The target is a NIPSNAP family protein from a Chloroflexota bacterium.

Target sequence: MIYELRIYEAAPGKMPALHARFRDHTMRIFGNHGMEVVGFWTYAHGGWSDQLVYIMRFDSMEDRAAKWAAFAADEEWREVVTESQRDGSLTTRIRSDILAATDYSPMQ

Starting binder sequence: MSRLLELLEEFENAKSSEEMKRIKQQIMDLLESGGYSPGNYSDLSKEEWRAFVRIFKKAMENPGKSSARFIAIAEIMADFFPYA

Modelled complex:
């Protein structure tokens, strides 16, 4: 198992739209491709108010590559991202970190 | 036709894993330097995006997900387009 930490920085004024895209579209499309999300967070303290944090779980780097590629090739996703970004990108940048659990982690 | 489409067609026609790796690196270099923003589908023409999708889907069916061809195209797509 590997985990991917992703931090989205929303474009000015775009946090509500970013949340809506995940809530109304992205989670279902993730499910259609077997893409497991551990959770979504915003910072209660620290961080910045325009940051959305989530963690995904994959079997391997190869599983991750195959699933993200299938997501990228999804026609519904292309329509969703195109429509949601008609007036500009919802994000300014995205951070991705791949994490491996330590042997003492409760989540393996 | 755009340079990205030319490289994607060369990749689709590649016969060896060495050739696929070489062309993959050329595609990655172009995506990094050629005015493409990671995850920004509006930087791709519809033809360019459909070429990625066609190559990915064909490679998945034949020779399959464990093949050098599938792995290479999947890695390009996963590295450049992992925007949700």
């Amino acid at each position: 198992m590997i985990y991917e930490l992703r931090i989205y920085e929303a474009a000015p004024g775009k946090m509500p739209a970013l949340h809506a895209r995940f809530r109304d579209h992205t989670m279902r499309i993730f499910g259609n491709h077997g893409m497991e999300v551990v959770g979504f967070w915003t910072y209660a303290h620290g961080g910045w108010s325009d940051q959305l944090v989530y963690i995904m779980r994959f079997d391997s780097m190869e599983d991750r590559a195959a699933k993200w590629a299938a997501f990228a090739a999804d026609e519904e996703w292309r329509e969703v991202v195109t429509e949601s970004q008609r007036d500009g990108s919802l994000t300014t940048r995205i951070r991705s970190d791949i994490l491996a659990a330590t042997d003492y982690s409760p989540m393996q | 036709m755009s340079r990205l489409l030319e490289l994607l067609e060369e990749f689709e026609n590649a016969k060896s894993s060495e050739e696929m790796k070489r062309i993959k690196q050329q595609i990655m270099d172009l995506l990094e330097s050629g005015g493409y923003s990671p995850g920004n589908y509006s930087d791709l023409s519809k033809e360019e995006w459909r070429a990625f999708v066609r190559i990915f889907k064909k490679a998945m069916e034949n020779p399959g997900k464990s093949s050098a061809r599938f792995i290479a195209i999947a890695e390009i797509m996963a590295d450049f387009f992992p925007y949700a």

All structures and binding effects described here are computed predictions, not experimental measurements.

Problem: The binder's Pro82 rests on target Trp68 and hydrogen-bonds through its backbone to target Arg6, while binder Tyr83 touches target Ile94. What do the swaps Pro82Thr and Tyr83Glu do together?

Solution: This variant is predicted to bind better and becomes the parent sequence, the base for further swaps. Thr82 keeps proline's contacts and adds a side-chain hydrogen bond to Arg6. Glu83 still touches Ile94 and forms a salt bridge with target Arg21. Polar partners probably suit these arginines, though neither swap can be credited separately.

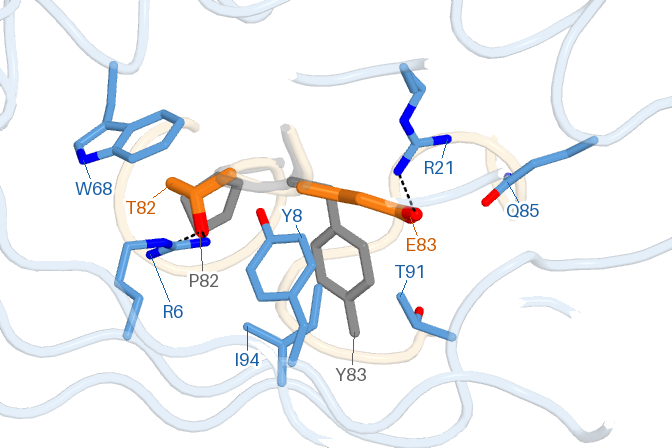
Pro82Thr and Tyr83Glu near target Arg6, Arg21, Trp68 and Ile94, with old side chains gray, new ones orange and target residues blue. The close-ups each come from a single predicted structure, whose polar contacts are dashed; some don't hold up in repeat predictions, and the text doesn't count them.

Problem: Ser42, in a binder loop, has no steady target contact. How does Ser42Gly fare?

Solution: Predicted binding is stronger, and the swap joins the parent sequence. Gly42 makes no steady contact either, but binder Pro38 now meets target Ile94, and the backbone of binder Ala78 hydrogen-bonds to target Arg64. Some other contacts are lost. Glycine's flexibility may let the loop settle differently.

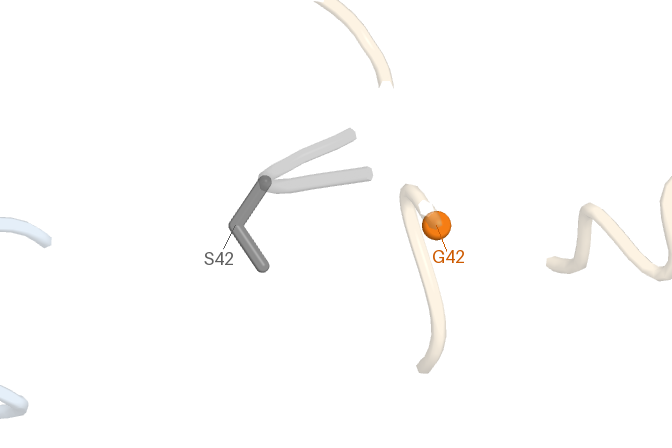
Ser42Gly, with the old binder laid onto the new pose and no target residue close enough to draw.

Problem: Binder Ala74 and Ala78, in helix 4, lie against target Ala65. The binder's terminal Ala84 sits among target Phe22, Phe30, Trp68, Phe71 and Trp77. What follows from Ala74Leu, Ala78Val and Ala84Asp?

Solution: The variant is predicted to bind far worse, and no reliable placement emerges. Larger side chains may crowd Ala65, and aspartate would bring charge into an aromatic pocket, but these effects cannot be separated.

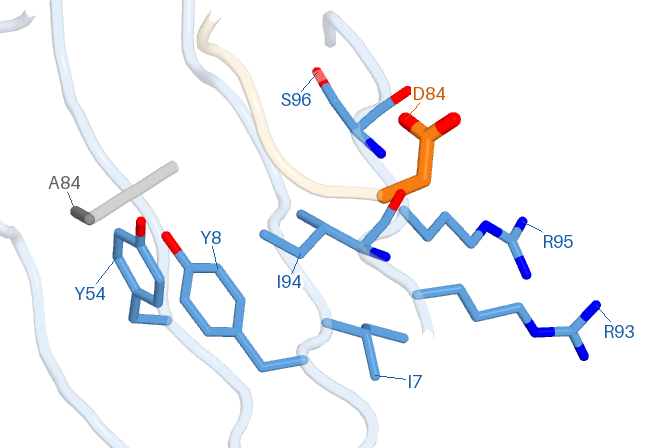
Ala84Asp laid onto the earlier design's pose, near target Tyr8, Tyr54 and Ile94.

Problem: In binder helix 3, Val53 touches target Ala73, and Phe56 covers target Ala69 and Ala70. What happens with Val53Thr and Phe56Arg?

Solution: The pair is computed to be highly unfavorable, leaving the binder's position uncertain. Both swaps put polar groups against target methyl groups, which could cost them water without offering a hydrogen bond in return.

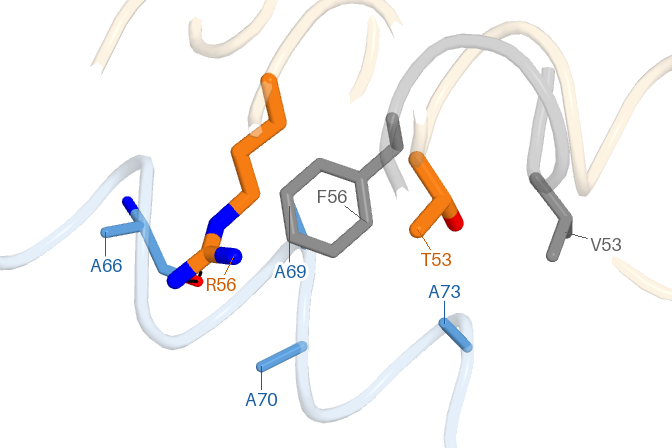
Val53Thr and Phe56Arg beside target Ala66, Ala69, Ala70 and Ala73.

Problem: The binder's loop residue Tyr41 has no steady target contact in the current parent sequence. What does Tyr41Ile do?

Solution: It is predicted to bind worse and is not kept. Isoleucine finds no lasting contact either, so the contacts do not explain the decline.

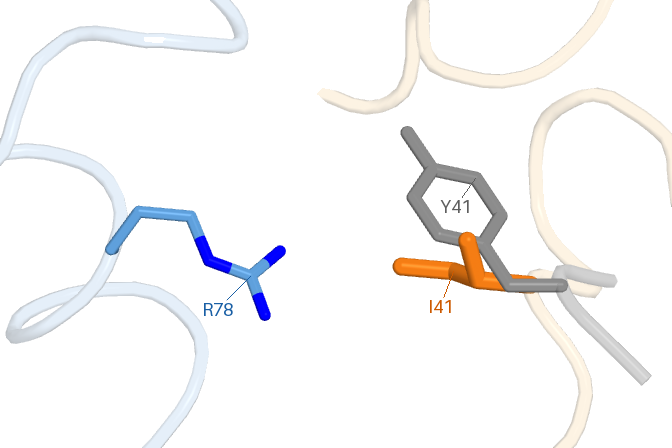
Tyr41Ile near target Arg78.

Problem: Binder Pro38, in the same loop, leans on target Ile94. What is the effect of Pro38Ser?

Solution: Predicted binding is weaker. Serine loses the Ile94 contact, and the bond from binder Ala78 to target Arg64 disappears, although binder Tyr41 gains packing. Proline's rigid, nonpolar ring may help position this loop.

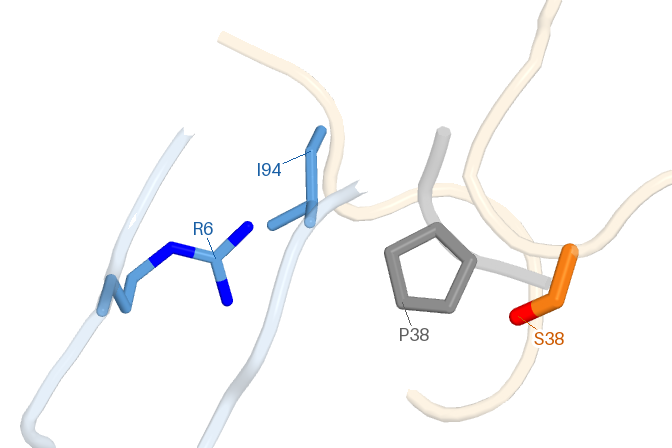
Pro38Ser near target Arg6 and Ile94.

Problem: Binder Val53 sits against target Ala73. How does Val53Ala compare?

Solution: Predicted binding is about the same, so the parent sequence stands. Alanine still reaches Ala73, and binder Trp49 shifts to touch target Ala73 and Glu75. A methyl group appears sufficient at position 53.

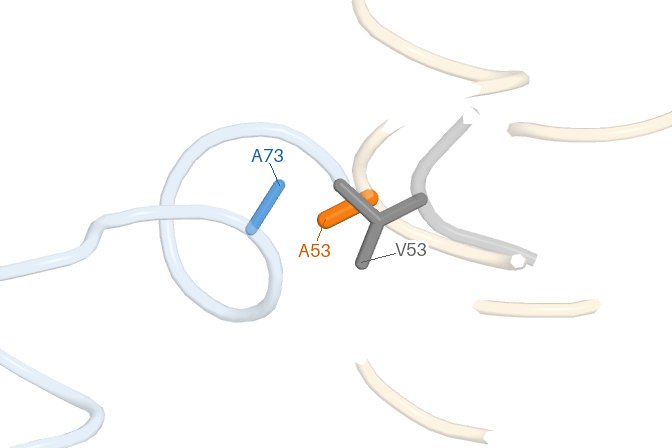
Val53Ala opposite target Ala73.

Problem: The binder's Ser17, in helix 2, and Ala72, in helix 4, lack steady target contacts. What if Ser17Glu and Ala72Leu accompany Val53Ala, which faces target Ala73?

Solution: The combination is computed to be roughly neutral and is not adopted. Glu17 and Leu72 stay off the target, which probably explains their tolerance. Binder Lys57 gains a hydrogen bond to the backbone of Ala73, while binder Ala78 loses its bond to target Arg64.

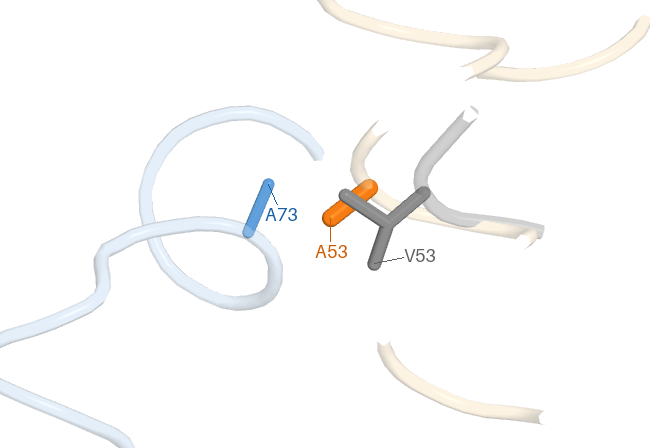
Val53Ala beside target Ala73.

Problem: Binder Ala78 contacts target Arg64 and Ala65, binder Phe81 only grazes target Ala72, and binder Thr82 engages target Arg6 and Trp68. What comes of Ala78Pro, Phe81Ala and Thr82Val?

Solution: Much weaker binding is predicted, with no dependable model of the complex. Proline can disrupt a helix, alanine removes an aromatic ring, and valine lacks threonine's hydroxyl for Arg6. Any of these could contribute.

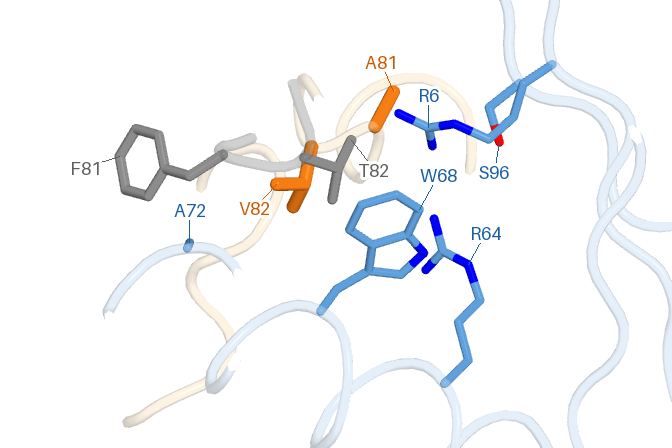
Phe81Ala and Thr82Val near target Arg6, Trp68 and Ala72.

Problem: Binder Phe56 lies over target Ala69 and Ala70. How does Phe56Trp perform?

Solution: This swap is computed to be unfavorable. Tryptophan keeps both contacts and also reaches target Ala73, so lost packing is not the explanation. Its larger ring may fit this alanine surface less comfortably.

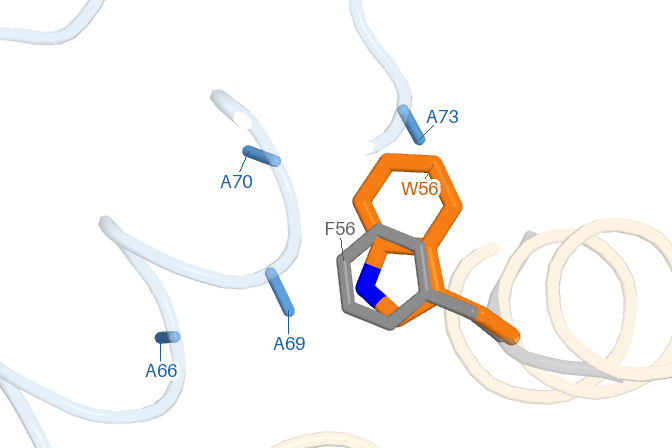
Phe56Trp over target Ala66, Ala69, Ala70 and Ala73.

Problem: Binder Met1 and Tyr41 have no steady target contacts, while binder Val53 touches target Ala73. What results from Met1Pro, Tyr41Ile and Val53Ala together?

Solution: The variant is predicted to bind better, and all three swaps enter the parent sequence. Pro1 stays off the target and Ala53 keeps its contact. Ile41 now nestles against target Ala72, Trp77, Arg78 and Val81, while binder Asn40 and Leu44 gain hydrogen bonds to target Gln85 and Arg78, respectively. Alone, Tyr41Ile is computed to be unfavorable and Val53Ala neutral, so the gain seems to depend on the combination, perhaps through a repositioned loop.

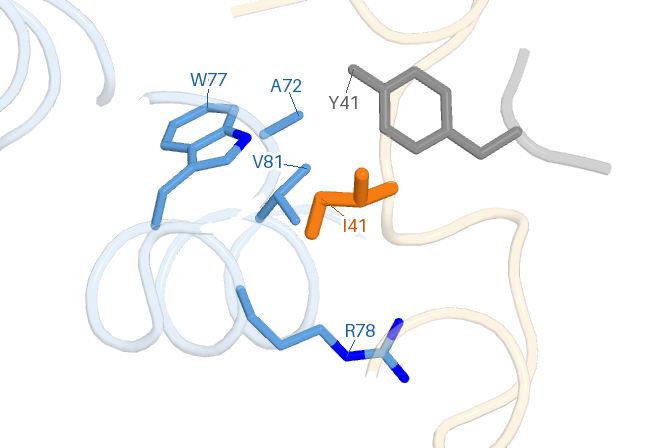
Tyr41Ile near target Ala72, Trp77, Arg78 and Val81, with the old binder laid onto the new pose.

Problem: Binder Ile41 now sits by target Trp77, Arg78 and Val81, and binder Ala78 still faces target Ala65. What do Ile41Tyr and Ala78Trp bring?

Solution: Predicted binding is far weaker, and the binder cannot be placed with confidence. Earlier parent sequences accommodate tyrosine at 41, so crowding by tryptophan at 78 is the likelier cause, though it is not tested alone.

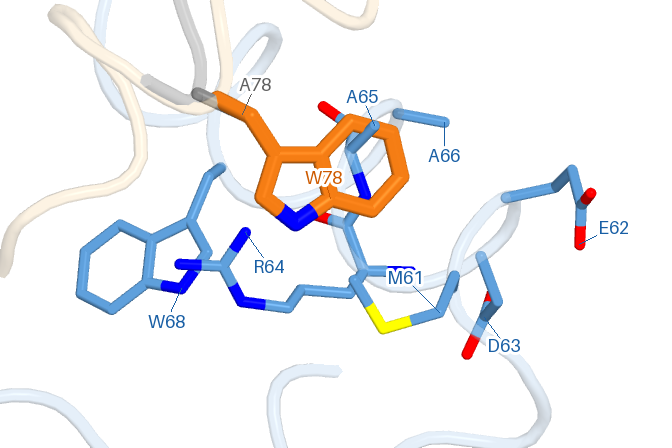
Ala78Trp laid onto the earlier design's pose, near target Arg64, Ala65 and Trp68.

Problem: In the binder's tail, Phe81 brushes target Ala72, Thr82 bonds to target Arg6, and Glu83 bonds to target Arg21 and Thr91. How do Phe81Tyr, Thr82His and Glu83Val fare?

Solution: Together they are computed to be very unfavorable, with no trustworthy pose. Valine cannot form the salt bridge, and histidine may fit poorly beside Arg6, but the individual effects are unknown.

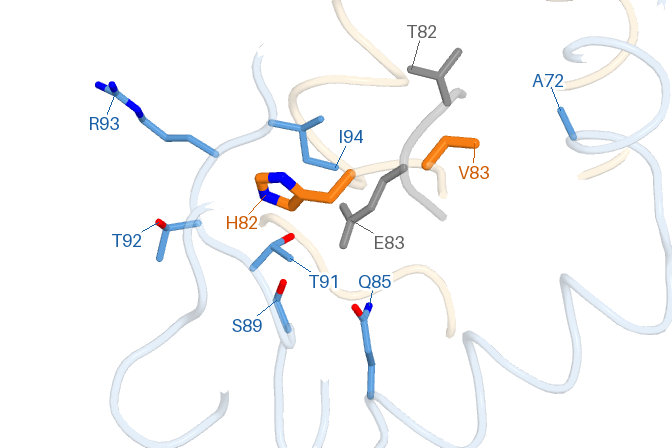
Thr82His and Glu83Val near target Ala72, Thr91 and Ile94.

Problem: Phe70, in binder helix 4, touches target Ala66. What does Phe70Ile change?

Solution: The variant is predicted to bind much worse. Isoleucine loses Ala66, and binder Asn40 and Ile41 also lose some packing. The ring's reach may help hold the whole binder in place.

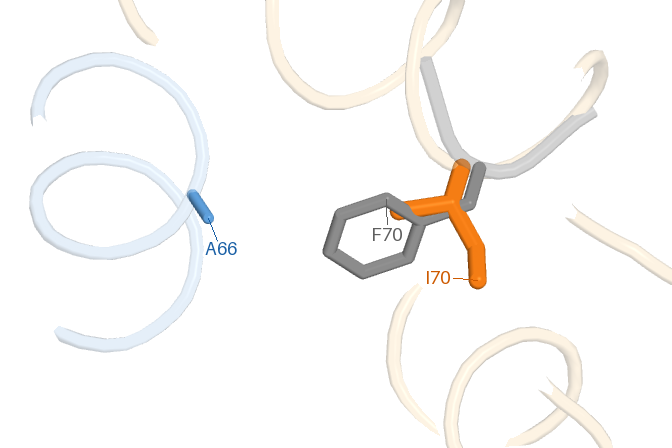
Phe70Ile beside target Ala66.

Problem: Binder Ala84 occupies the target's aromatic pocket, with backbone hydrogen bonds to target Tyr8 and Arg21. What happens with Ala84Gln?

Solution: Predicted binding is far weaker, with no convincing arrangement of the complex. Glutamine is probably too long and polar for the pocket. Since it is uncharged, charge need not be the only difficulty for the earlier aspartate.

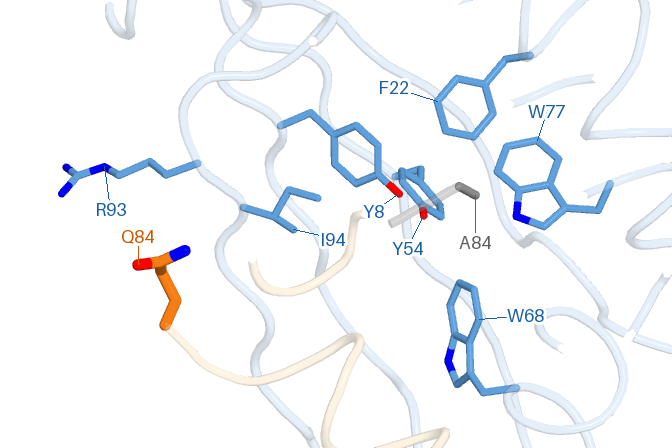
Ala84Gln laid onto the earlier design's pose, near target Tyr8, Phe22, Trp68 and Trp77.

Problem: Binder Glu83 pairs with target Arg21, hydrogen-bonds to target Thr91, and touches target Tyr8 and Ile94. What is the effect of Glu83Tyr?

Solution: The swap is computed to be strongly unfavorable. Tyrosine packs broadly and hydrogen-bonds to target Arg21 and Gln85, but the salt bridge is gone and binder Asn40 loses target Val81 and Gln85. Charge pairing seems to matter more here than added surface.

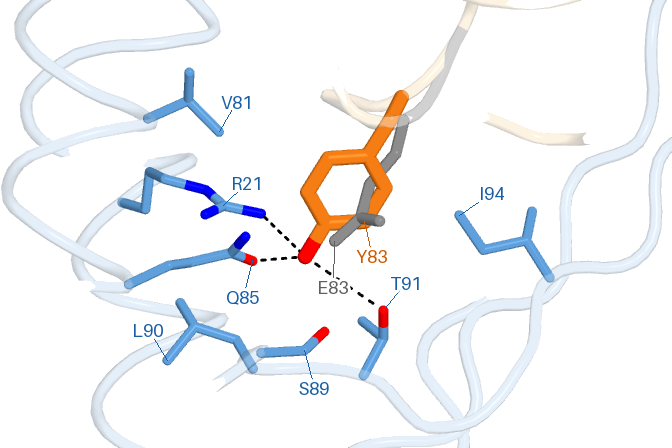
Glu83Tyr among target Arg21, Val81, Gln85, Thr91 and Ile94.

Problem: Binder Leu44 bonds through its backbone to target Arg78, binder Phe56 covers target Ala69 and Ala70, and binder Ala78 meets target Ala65. What follows from Leu44Tyr, Phe56Trp and Ala78Val?

Solution: This variant is predicted to bind far worse and has no well-defined placement. Phe56Trp alone is already computed to be unfavorable, and added bulk at 44 or 78 may compound that.

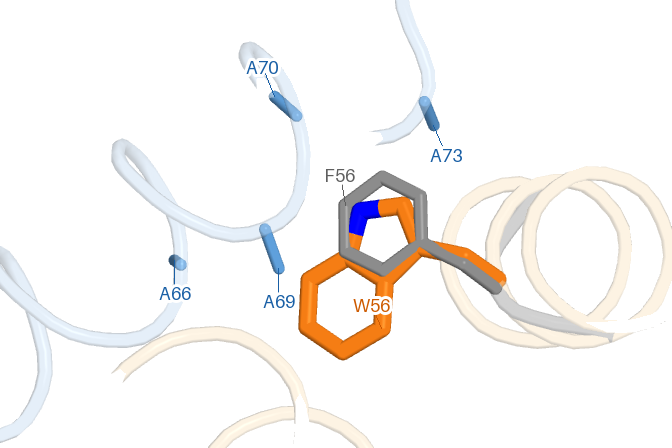
Phe56Trp laid onto the earlier design's pose, over target Ala66, Ala69, Ala70 and Ala73.

The best design carries Met1Pro, Tyr41Ile, Ser42Gly, Val53Ala, Pro82Thr and Tyr83Glu, and is predicted to bind far better than the start, with a confidently modelled interface.

Final binder sequence: PSRLLELLEEFENAKSSEEMKRIKQQIMDLLESGGYSPGNIGDLSKEEWRAFARIFKKAMENPGKSSARFIAIAEIMADFFTEA

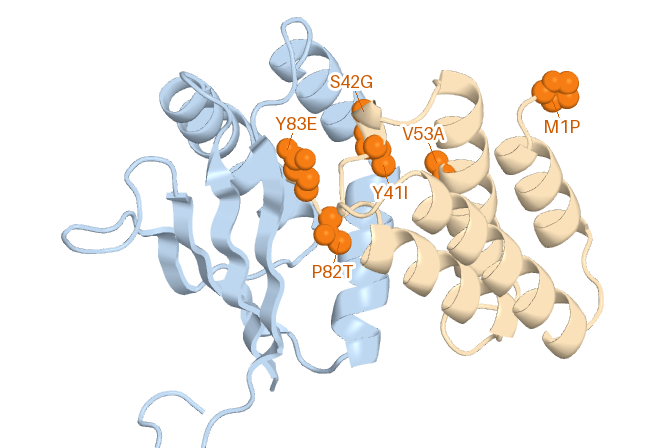
The final complex, with the target pale blue, the binder pale orange and side chains that differ from the start as orange spheres.

The predictions favor a binder tail with threonine at 82 for target Arg6, glutamate at 83 for target Arg21, and a small terminal alanine in the aromatic pocket. Against the target's alanine-rich helix, they favor phenylalanine at binder positions 56 and 70, alanine or valine at 53, and alanine at 74 and 78, although those last two are only changed alongside other swaps. In the binder loop, they favor proline at 38 and glycine at 42, with isoleucine at 41 only in combination. They argue against polar groups on the alanine surface, extra bulk at 56 or 78, a long polar side chain at 84, and giving up the salt bridge at 83.